The target, a YozE family protein from Staphylococcus: MRISFYDYMVDNYLEDDSKYSDLAEDMEMDLEIDEQETDVEKLREYFKSKIEKDYIMKVVEDCLEAYENDRWI

The starting antibody Fv: VH: EVQLVESGGGLVQPGGSLRLSCAASGFTINKGLIHWVRQAPGKGLEWVASIRLKVGSTYYADSVKGRFTISADTSKNTAYLQMNSLRAEDTAVYYCARGRDSNFGLNPRSLAYWGQGTLVTVSS VL: DIQMTQSPSSLSASVGDRVTITCRASQDIDDKLAWYQQKPGKAPKLLIYSADTLQSGVPSRFSGSRSGTDFTLTISSLQPEDFATYYCQQGYSSSRPLTFGQGTKVEIK

Predicted structure:
Amino acid sequence: MRISFYDYMVDNYLEDDSKYSDLAEDMEMDLEIDEQETDVEKLREYFKSKIEKDYIMKVVEDCLEAYENDRWI
Amino acid sequence: EVQLVESGGGLVQPGGSLRLSCAASGFTINKGLIHWVRQAPGKGLEWVASIRLKVGSTYYADSVKGRFTISADTSKNTAYLQMNSLRAEDTAVYYCARGRDSNFGLNPRSLAYWGQGTLVTVSS
Amino acid sequence: DIQMTQSPSSLSASVGDRVTITCRASQDIDDKLAWYQQKPGKAPKLLIYSADTLQSGVPSRFSGSRSGTDFTLTISSLQPEDFATYYCQQGYSSSRPLTFGQGTKVEIK
């Protein structure tokens, strides 16, 4: 998988009124995210370190799953 | 530090035009959204326009559609509000504003950074 | 458009009072509500986002709550620096207008 998760989210969700667009906008404004990261386990660890609320982490997990699925690339 | 500084306000006659600038420092105007919010003297806050900087999408309040144009110039790190066909009810302090730095609360449209505002007076 | 109905329009209170300001959204906005404080001649200052989350640097006497489409800002013990006008704001959609309540002016009794 060559596209980063950051680019995947920004390219696919930024203007799609949904909980996924909210996440994409948060990622766009995050000061610390690695915009080139492609490793889902590193990404999961990163988001877990930033997110305390389970329902928000569920949104992240849904997006990471979609990212791993070739249908979204 | 993040700062926004508006300029370009002044006195203009009805039907006239004016261009406001929102100069940014401490961050780059190349992603996220910049908003214009106005406040008529003694009145509340009213959202006017927004631009999504990465893709260039623009959004306008019904009261200004067709008359105002929001834009940005990344080489100058500045957003603009072109105001045409001005009316007395456009008299206000105009603020530019930006959303919060993210903490992944899924609430990106809360406005944490505001400029000082610039006064536009539309009067004969 | 989503209307935000804020009440009261003004109130008078003494230092130390508990102050409650409410906003009602005309439709479901999830938790996409922010509260702002504004003093004369100054830009608004973000107090609360996501309905109940304090912005960094905001005193803990400020709190927000939500019940359905009804939102409340509470100041538990009013301080002299809290005399200001307060606005709620919805930010539900990335492609639809932001809207503000009419404001509540909190004055010294």

The site was a mostly helical, acidic surface beside a hydrophobic patch. Binder residues carry H: or L: for the heavy or light chain, target residues have no prefix, and numbering is sequential along each chain. From CDR-H3, H:Phe104 lay against Leu23, Met27, Phe47 and Ile51, while H:Leu106 reached Ile56 and Val59. Around them, H:Arg52, H:Arg109 and L:Lys32 formed a salt-bridge network with Glu15, Asp22 and Glu25. No experiment stands behind these structures or outcomes; all are predictions.

In silico, the first design, H:V55K + H:Y59W, raised affinity and became the baseline, the best design so far. In CDR-H2, H:Val55 had made no lasting contact, whereas the longer lysine hydrogen-bonded to the Asp11 backbone and rested on Leu14. H:Trp59 traded the tyrosine's hydrogen bond to Glu15 for packing. Extra positive charge plausibly suited this acidic surface, though either replacement could have contributed.

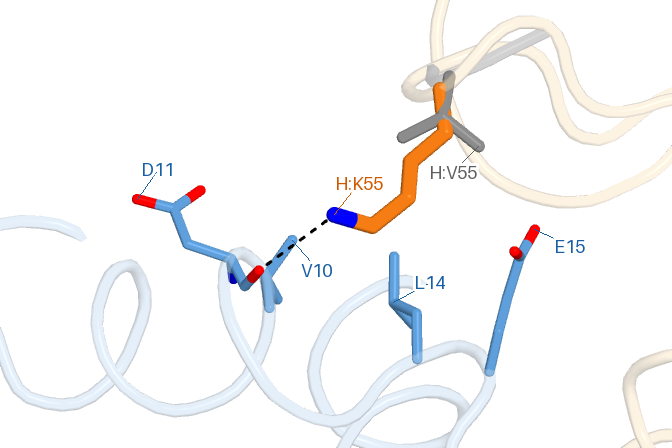
H:V55K near Val10, Asp11, Leu14 and Glu15, with the old side chain gray, the new one orange and target residues blue. The close-ups each come from a single predicted structure, whose polar contacts are dashed; some don't hold up in repeat predictions, and the text doesn't count them.

With H:R52L + L:D31E, predicted binding weakened, and the baseline stood. Leucine still touched Leu14 but could not replace the arginine's salt bridges to Glu15 and Glu25, the likely cost. A new hydrogen bond from L:Glu31 in CDR-L1 to Tyr55 and a bridge from L:Arg96 to Glu25 apparently did not compensate.

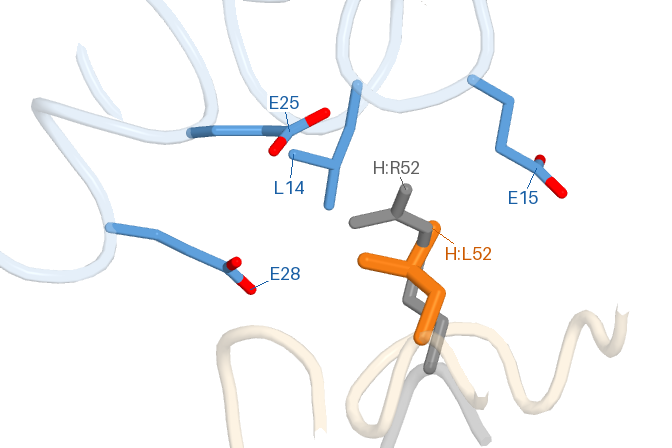
H:R52L beside Leu14, Glu15, Glu25 and Glu28.

H:F104Y + L:D31E was expected to leave affinity about the same and was not kept. Tyrosine preserved the phenylalanine's packing, and its hydroxyl added a hydrogen bond to Asp30, while L:Glu31 only grazed Lys19. Such a bond may gain little, since both partners must give up water to form it.

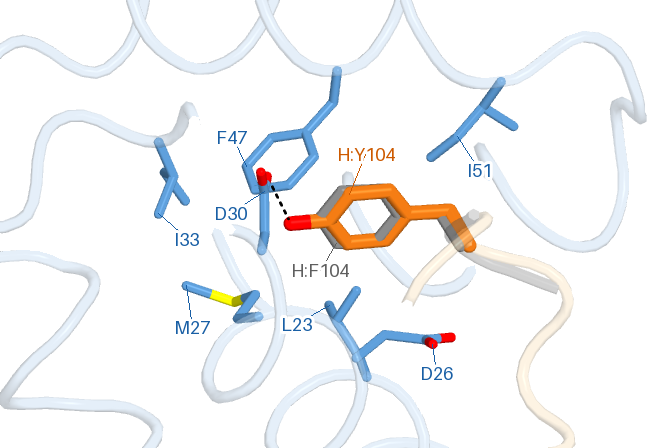
H:F104Y among Leu23, Met27, Asp30, Phe47 and Ile51.

The binder with H:F104Y + L:S94G roughly matched the baseline in predicted affinity and was set aside. The tyrosine again reached Asp30. In CDR-L3, glycine gave up the hydrogen bond that L:Ser94 made to the Leu14 backbone. The two effects may have been small, or may have cancelled.

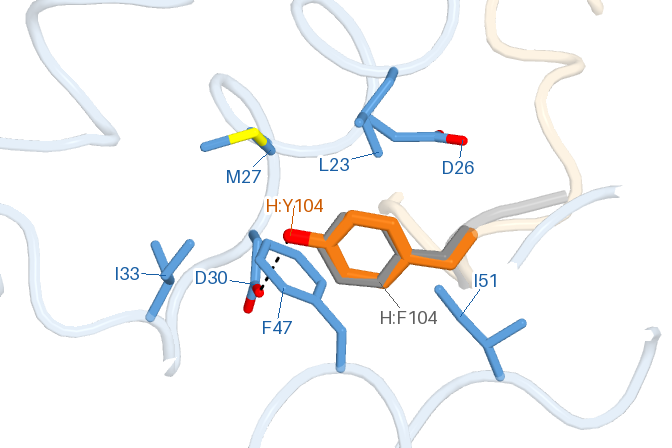
H:F104Y with Asp26, Asp30, Ile33 and Phe47.

Had H:S57I + L:R96L been adopted, the predicted hold on the target would have been weaker. Isoleucine lacked the hydroxyl through which H:Ser57 bonded to Glu15, and H:Arg52 lost its bridge to that glutamate too. L:Arg96 had only brushed Asp17, and leucine made no stable contact, although losing a positive charge could also have mattered.

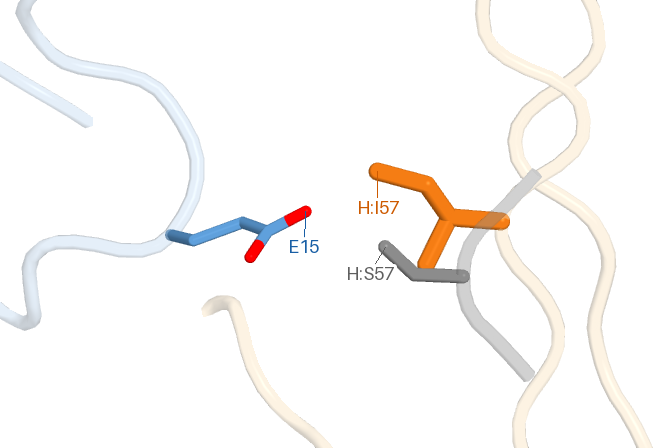
H:S57I next to Glu15.

The prediction for H:K31L + H:S57T was reduced affinity, so neither was retained. In CDR-H1, leucine still leaned on Glu28 but lost the lysine's hydrogen bond to that residue's backbone and its salt bridge to Glu35. Threonine kept the bond to Glu15, which casts suspicion on the leucine, though H:Lys55 and H:Trp59 also lost packing.

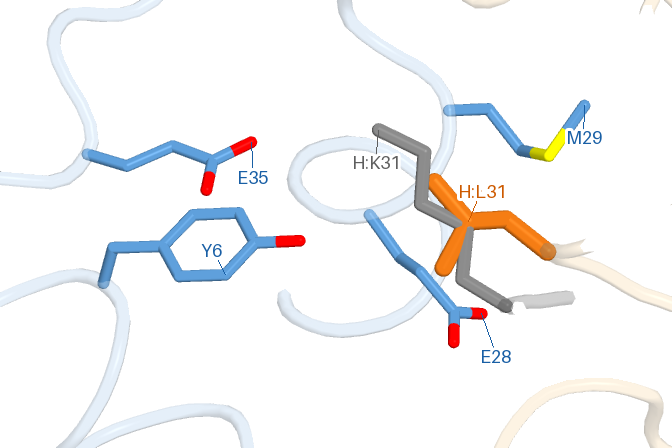
H:K31L near Tyr6, Glu28, Met29 and Glu35.

In silico, H:F104Y + H:G105N increased affinity, and this design became the baseline. Tyrosine again added its bond to Asp30. H:Asn105 lost the glycine's backbone hydrogen bond to Asp26 and only skimmed Asp26, Lys53 and Ile56. The earlier tyrosine designs were neutral, which suggests a role for the asparagine or the combination, but the contacts do not explain the gain.

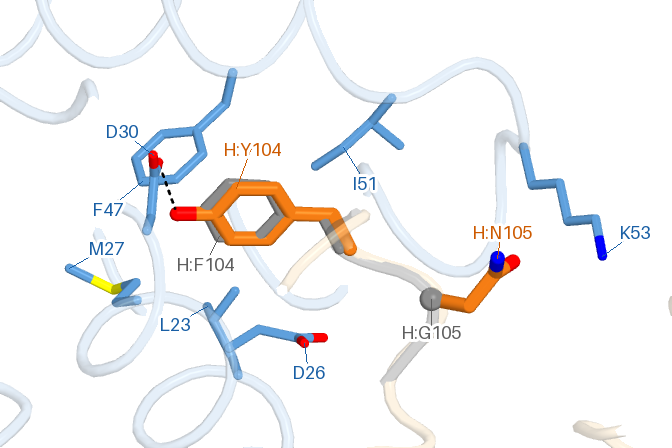
H:F104Y + H:G105N with Asp26, Asp30, Phe47, Ile51 and Lys53.

With H:S102V + L:S94G, computed binding improved, and both were carried forward. In CDR-H3, valine gave up the serine's hydrogen bonds to Asp26 but stayed against Asp26, Met29 and Asp30. Its branched, nonpolar side chain may have fitted better beside the methionine or steadied the loop. L:Ser94 by now made only glancing contacts, as did glycine, but the replacements were not tested separately.

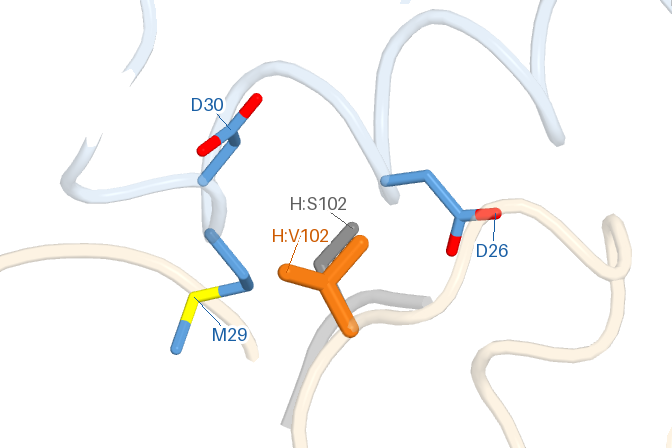
H:S102V against Asp26, Met29 and Asp30.

H:R52L + L:R96K was expected to lower affinity and was dropped. Leucine again removed the bridges to Glu15 and Glu25, and L:Ser93 lost its bond to Asp17. L:Lys96 formed its own bridge to Glu25, but a charge supplied from CDR-L3 seemed a poor substitute for an arginine spanning both glutamates.

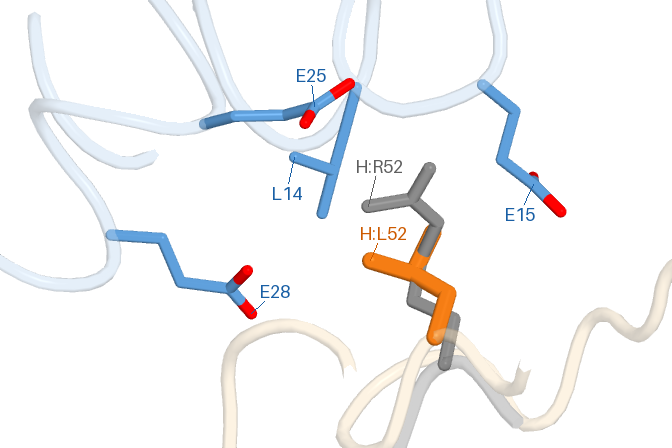
H:R52L and the surrounding Leu14, Glu15, Glu25 and Glu28.

The binder with H:R52N + H:W59Y was predicted to underperform the baseline, which stayed in place. Short, neutral asparagine made only marginal contact with Leu14 and Glu28, suggesting that polarity could not stand in for the arginine's reach and charge. H:Trp59 scarcely met Glu15 in this baseline, and the restored tyrosine did no more.

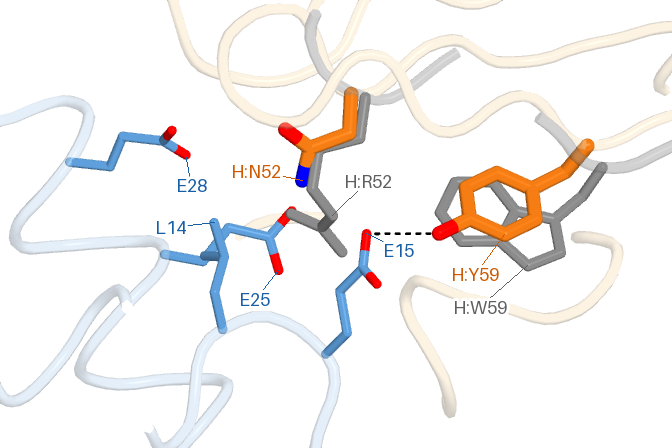
H:R52N + H:W59Y near Leu14, Glu15, Glu25 and Glu28.

Had H:Y104I + L:K32R been adopted, the modelled grip would have been far weaker. Isoleucine still reached Phe47 and Ile51 but lost Leu23, Met27, Lys50 and the hydrogen bond to Asp30, and neighbouring H:Val102 lost its packing as well. L:Arg32 preserved the salt bridge to Asp22, so the missing ring was the likelier cause.

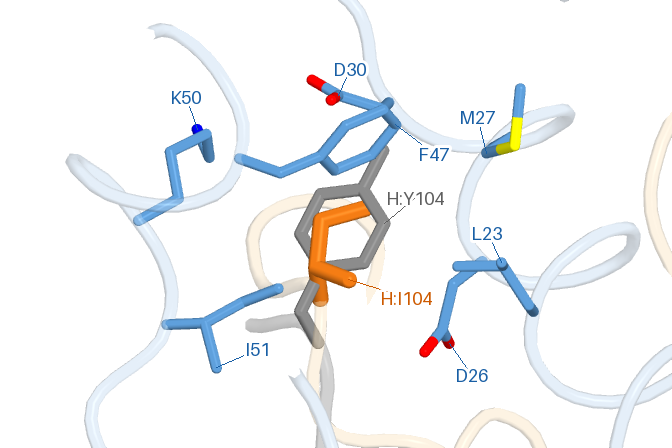
H:Y104I among Leu23, Met27, Asp30, Phe47 and Ile51.

The computed verdict on H:L33Q + H:Y104V was lower affinity, leaving the baseline unchanged. Valine retained Phe47, Lys50 and Ile51 and made backbone hydrogen bonds to Lys50 and Glu52, but left Leu23, Asp26, Met27 and Asp30. It was probably too small to span the patch. In CDR-H1, H:Gln33 hydrogen-bonded to Glu25, which leucine had hardly touched, perhaps softening the loss.

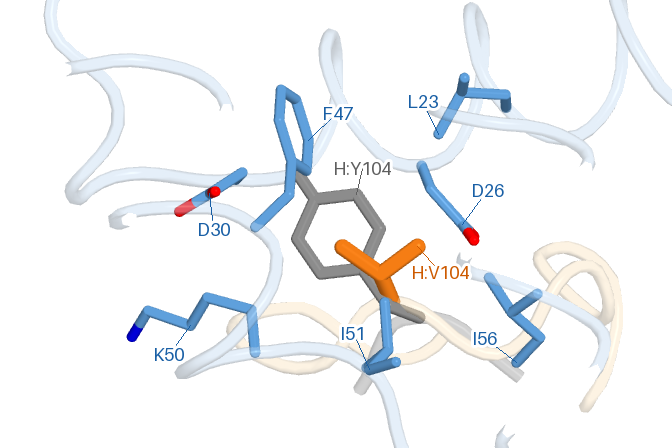
H:Y104V with Leu23, Asp26, Phe47, Lys50 and Ile51.

In silico, H:V102I + H:Y104L lowered affinity sharply and was discarded. Leucine kept part of the tyrosine's footprint but missed Leu23, Met27 and Asp30, so hydrophobicity alone seemed insufficient. H:Ile102 held none of the valine's contacts, and H:Arg109 lost its bridge to Asp22, suggesting a disturbance along CDR-H3.

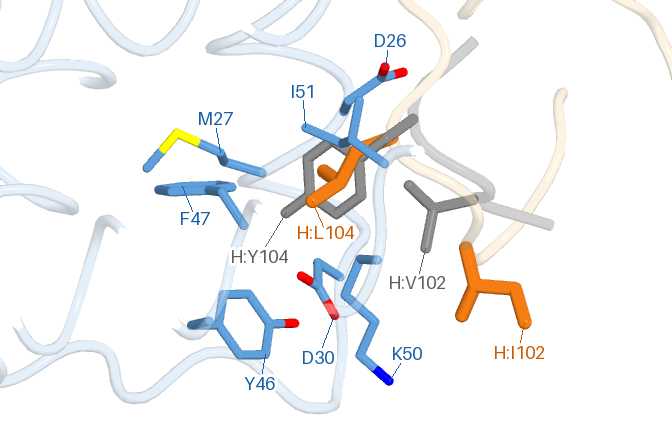
H:V102I + H:Y104L near Asp26, Met27, Asp30, Phe47 and Lys50.

With H:Y104R + H:N107Y, predicted binding weakened greatly, and the baseline was retained. Arginine abandoned the tyrosine's packing and merely skirted Ser49, Lys50 and Glu52, plausibly because its charge was ill suited to the hydrophobic patch. H:Tyr107 gained a backbone bond to Asp26, which asparagine had only grazed, but H:Leu106 lost its own bond there and its contact with Val59.

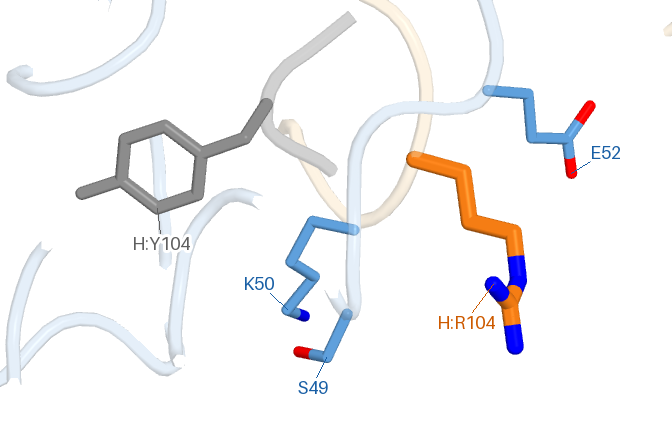
H:Y104R near Ser49, Lys50 and Glu52, with the old binder laid onto the new pose.

H:Y104H + H:N107M was expected to reduce affinity and was not taken up. Histidine made a backbone hydrogen bond to Asp26 but packed only against Lys50; its smaller, more polar ring apparently could not do the tyrosine's job. H:Met107 lost even the asparagine's faint contact with Asp26, and the bridge from H:Arg109 to Asp22 disappeared.

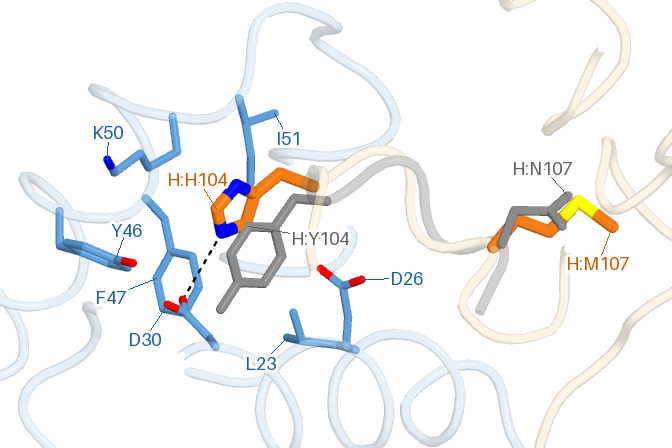
H:Y104H + H:N107M with Leu23, Asp26, Asp30, Phe47 and Lys50.

The binder with H:Y104I + H:N105A fell far short of the baseline in predicted affinity and was rejected. Isoleucine again missed Leu23 and Met27, and H:Val102 again came away from the target. Alanine recovered the backbone bond to Asp26 that asparagine lacked. Similar losses with a different partner replacement pointed to the isoleucine.

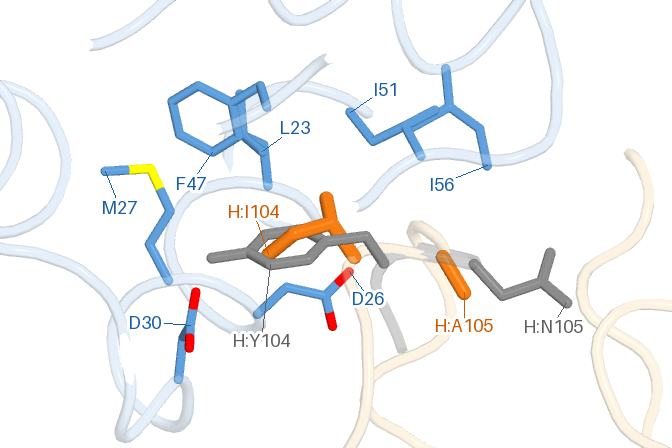
H:Y104I + H:N105A among Leu23, Asp26, Met27, Phe47 and Ile56.

Had H:N105S + L:S95T been adopted, the target would have been held about as tightly, according to the prediction, so the baseline remained. Serine, like asparagine, sat loosely by Asp26 and Ile56. In CDR-L3, L:Thr95 exchanged a hydrogen bond to Asp17 for packing against Glu15. Both positions seemed to tolerate these modest polar changes.

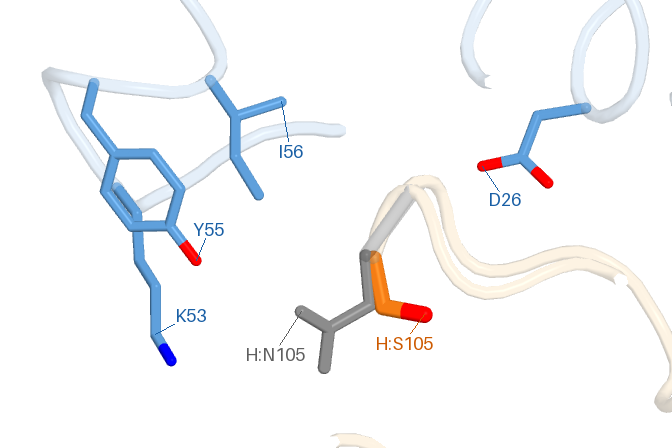
H:N105S near Asp26, Lys53, Tyr55 and Ile56.

The prediction for H:R52Y + H:V102Y was a large loss of affinity, and neither was kept. H:Tyr52 lay against Leu14 and Glu15 and hydrogen-bonded to Glu28, but the salt bridges were gone. H:Tyr102 retained the valine's packing partners and added a bond to Asp30. The lost charge fitted the other H:Arg52 replacements, though the contacts do not explain why this drop was larger.

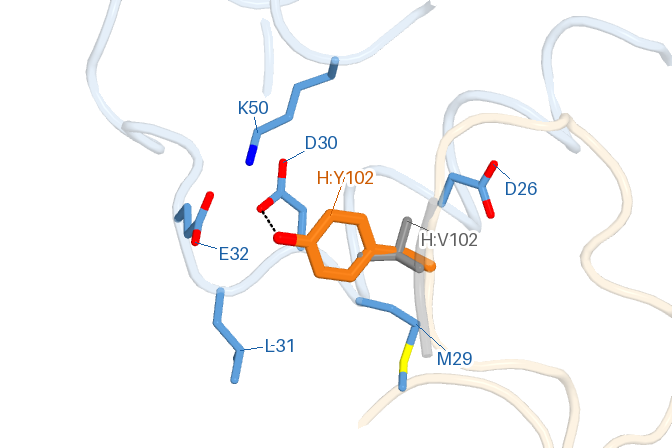
H:V102Y beside Asp26, Met29, Asp30 and Lys50.

The best design overall was therefore the eighth, carrying H:V55K + H:Y59W + H:S102V + H:F104Y + H:G105N + L:S94G. It was predicted to bind far better than the starting Fv, with a confidently modelled interface.

Its sequence: VH: EVQLVESGGGLVQPGGSLRLSCAASGFTINKGLIHWVRQAPGKGLEWVASIRLKKGSTWYADSVKGRFTISADTSKNTAYLQMNSLRAEDTAVYYCARGRDVNYNLNPRSLAYWGQGTLVTVSS VL: DIQMTQSPSSLSASVGDRVTITCRASQDIDDKLAWYQQKPGKAPKLLIYSADTLQSGVPSRFSGSRSGTDFTLTISSLQPEDFATYYCQQGYSGSRPLTFGQGTKVEIK

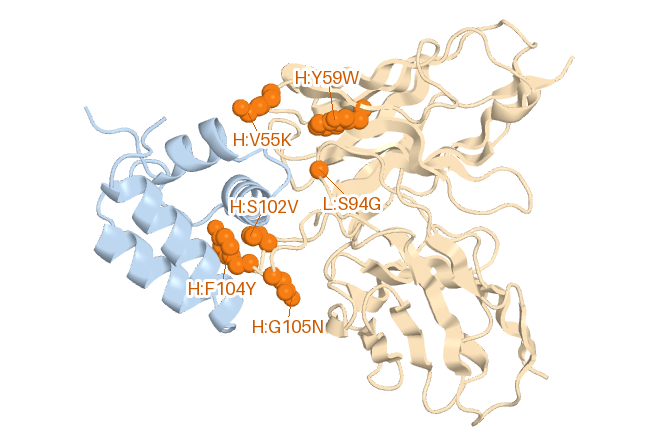
The final complex, with the target pale blue, the binder pale orange and side chains that differ from the start as orange spheres.

Taken together, the predictions favored a hydrophobic CDR-H3 core bordered by positive charge. At H:104 they favored tyrosine or phenylalanine, whose ring spanned from Leu23 and Met27 to Phe47 and Ile51, with valine nearby at H:102. At H:52 they favored arginine, bridging Glu15 and Glu25, supported by a hydroxyl at H:57 and lysines at H:31 and H:55. H:Leu106, H:Pro108 and H:Arg109 also carried the modelled interface but were never varied, while H:105, L:94 and L:95 appeared more forgiving. Because replacements came in pairs, these individual preferences remain inferences. The clearest things to avoid were an aliphatic residue, histidine or arginine at H:104, and a neutral side chain at H:52.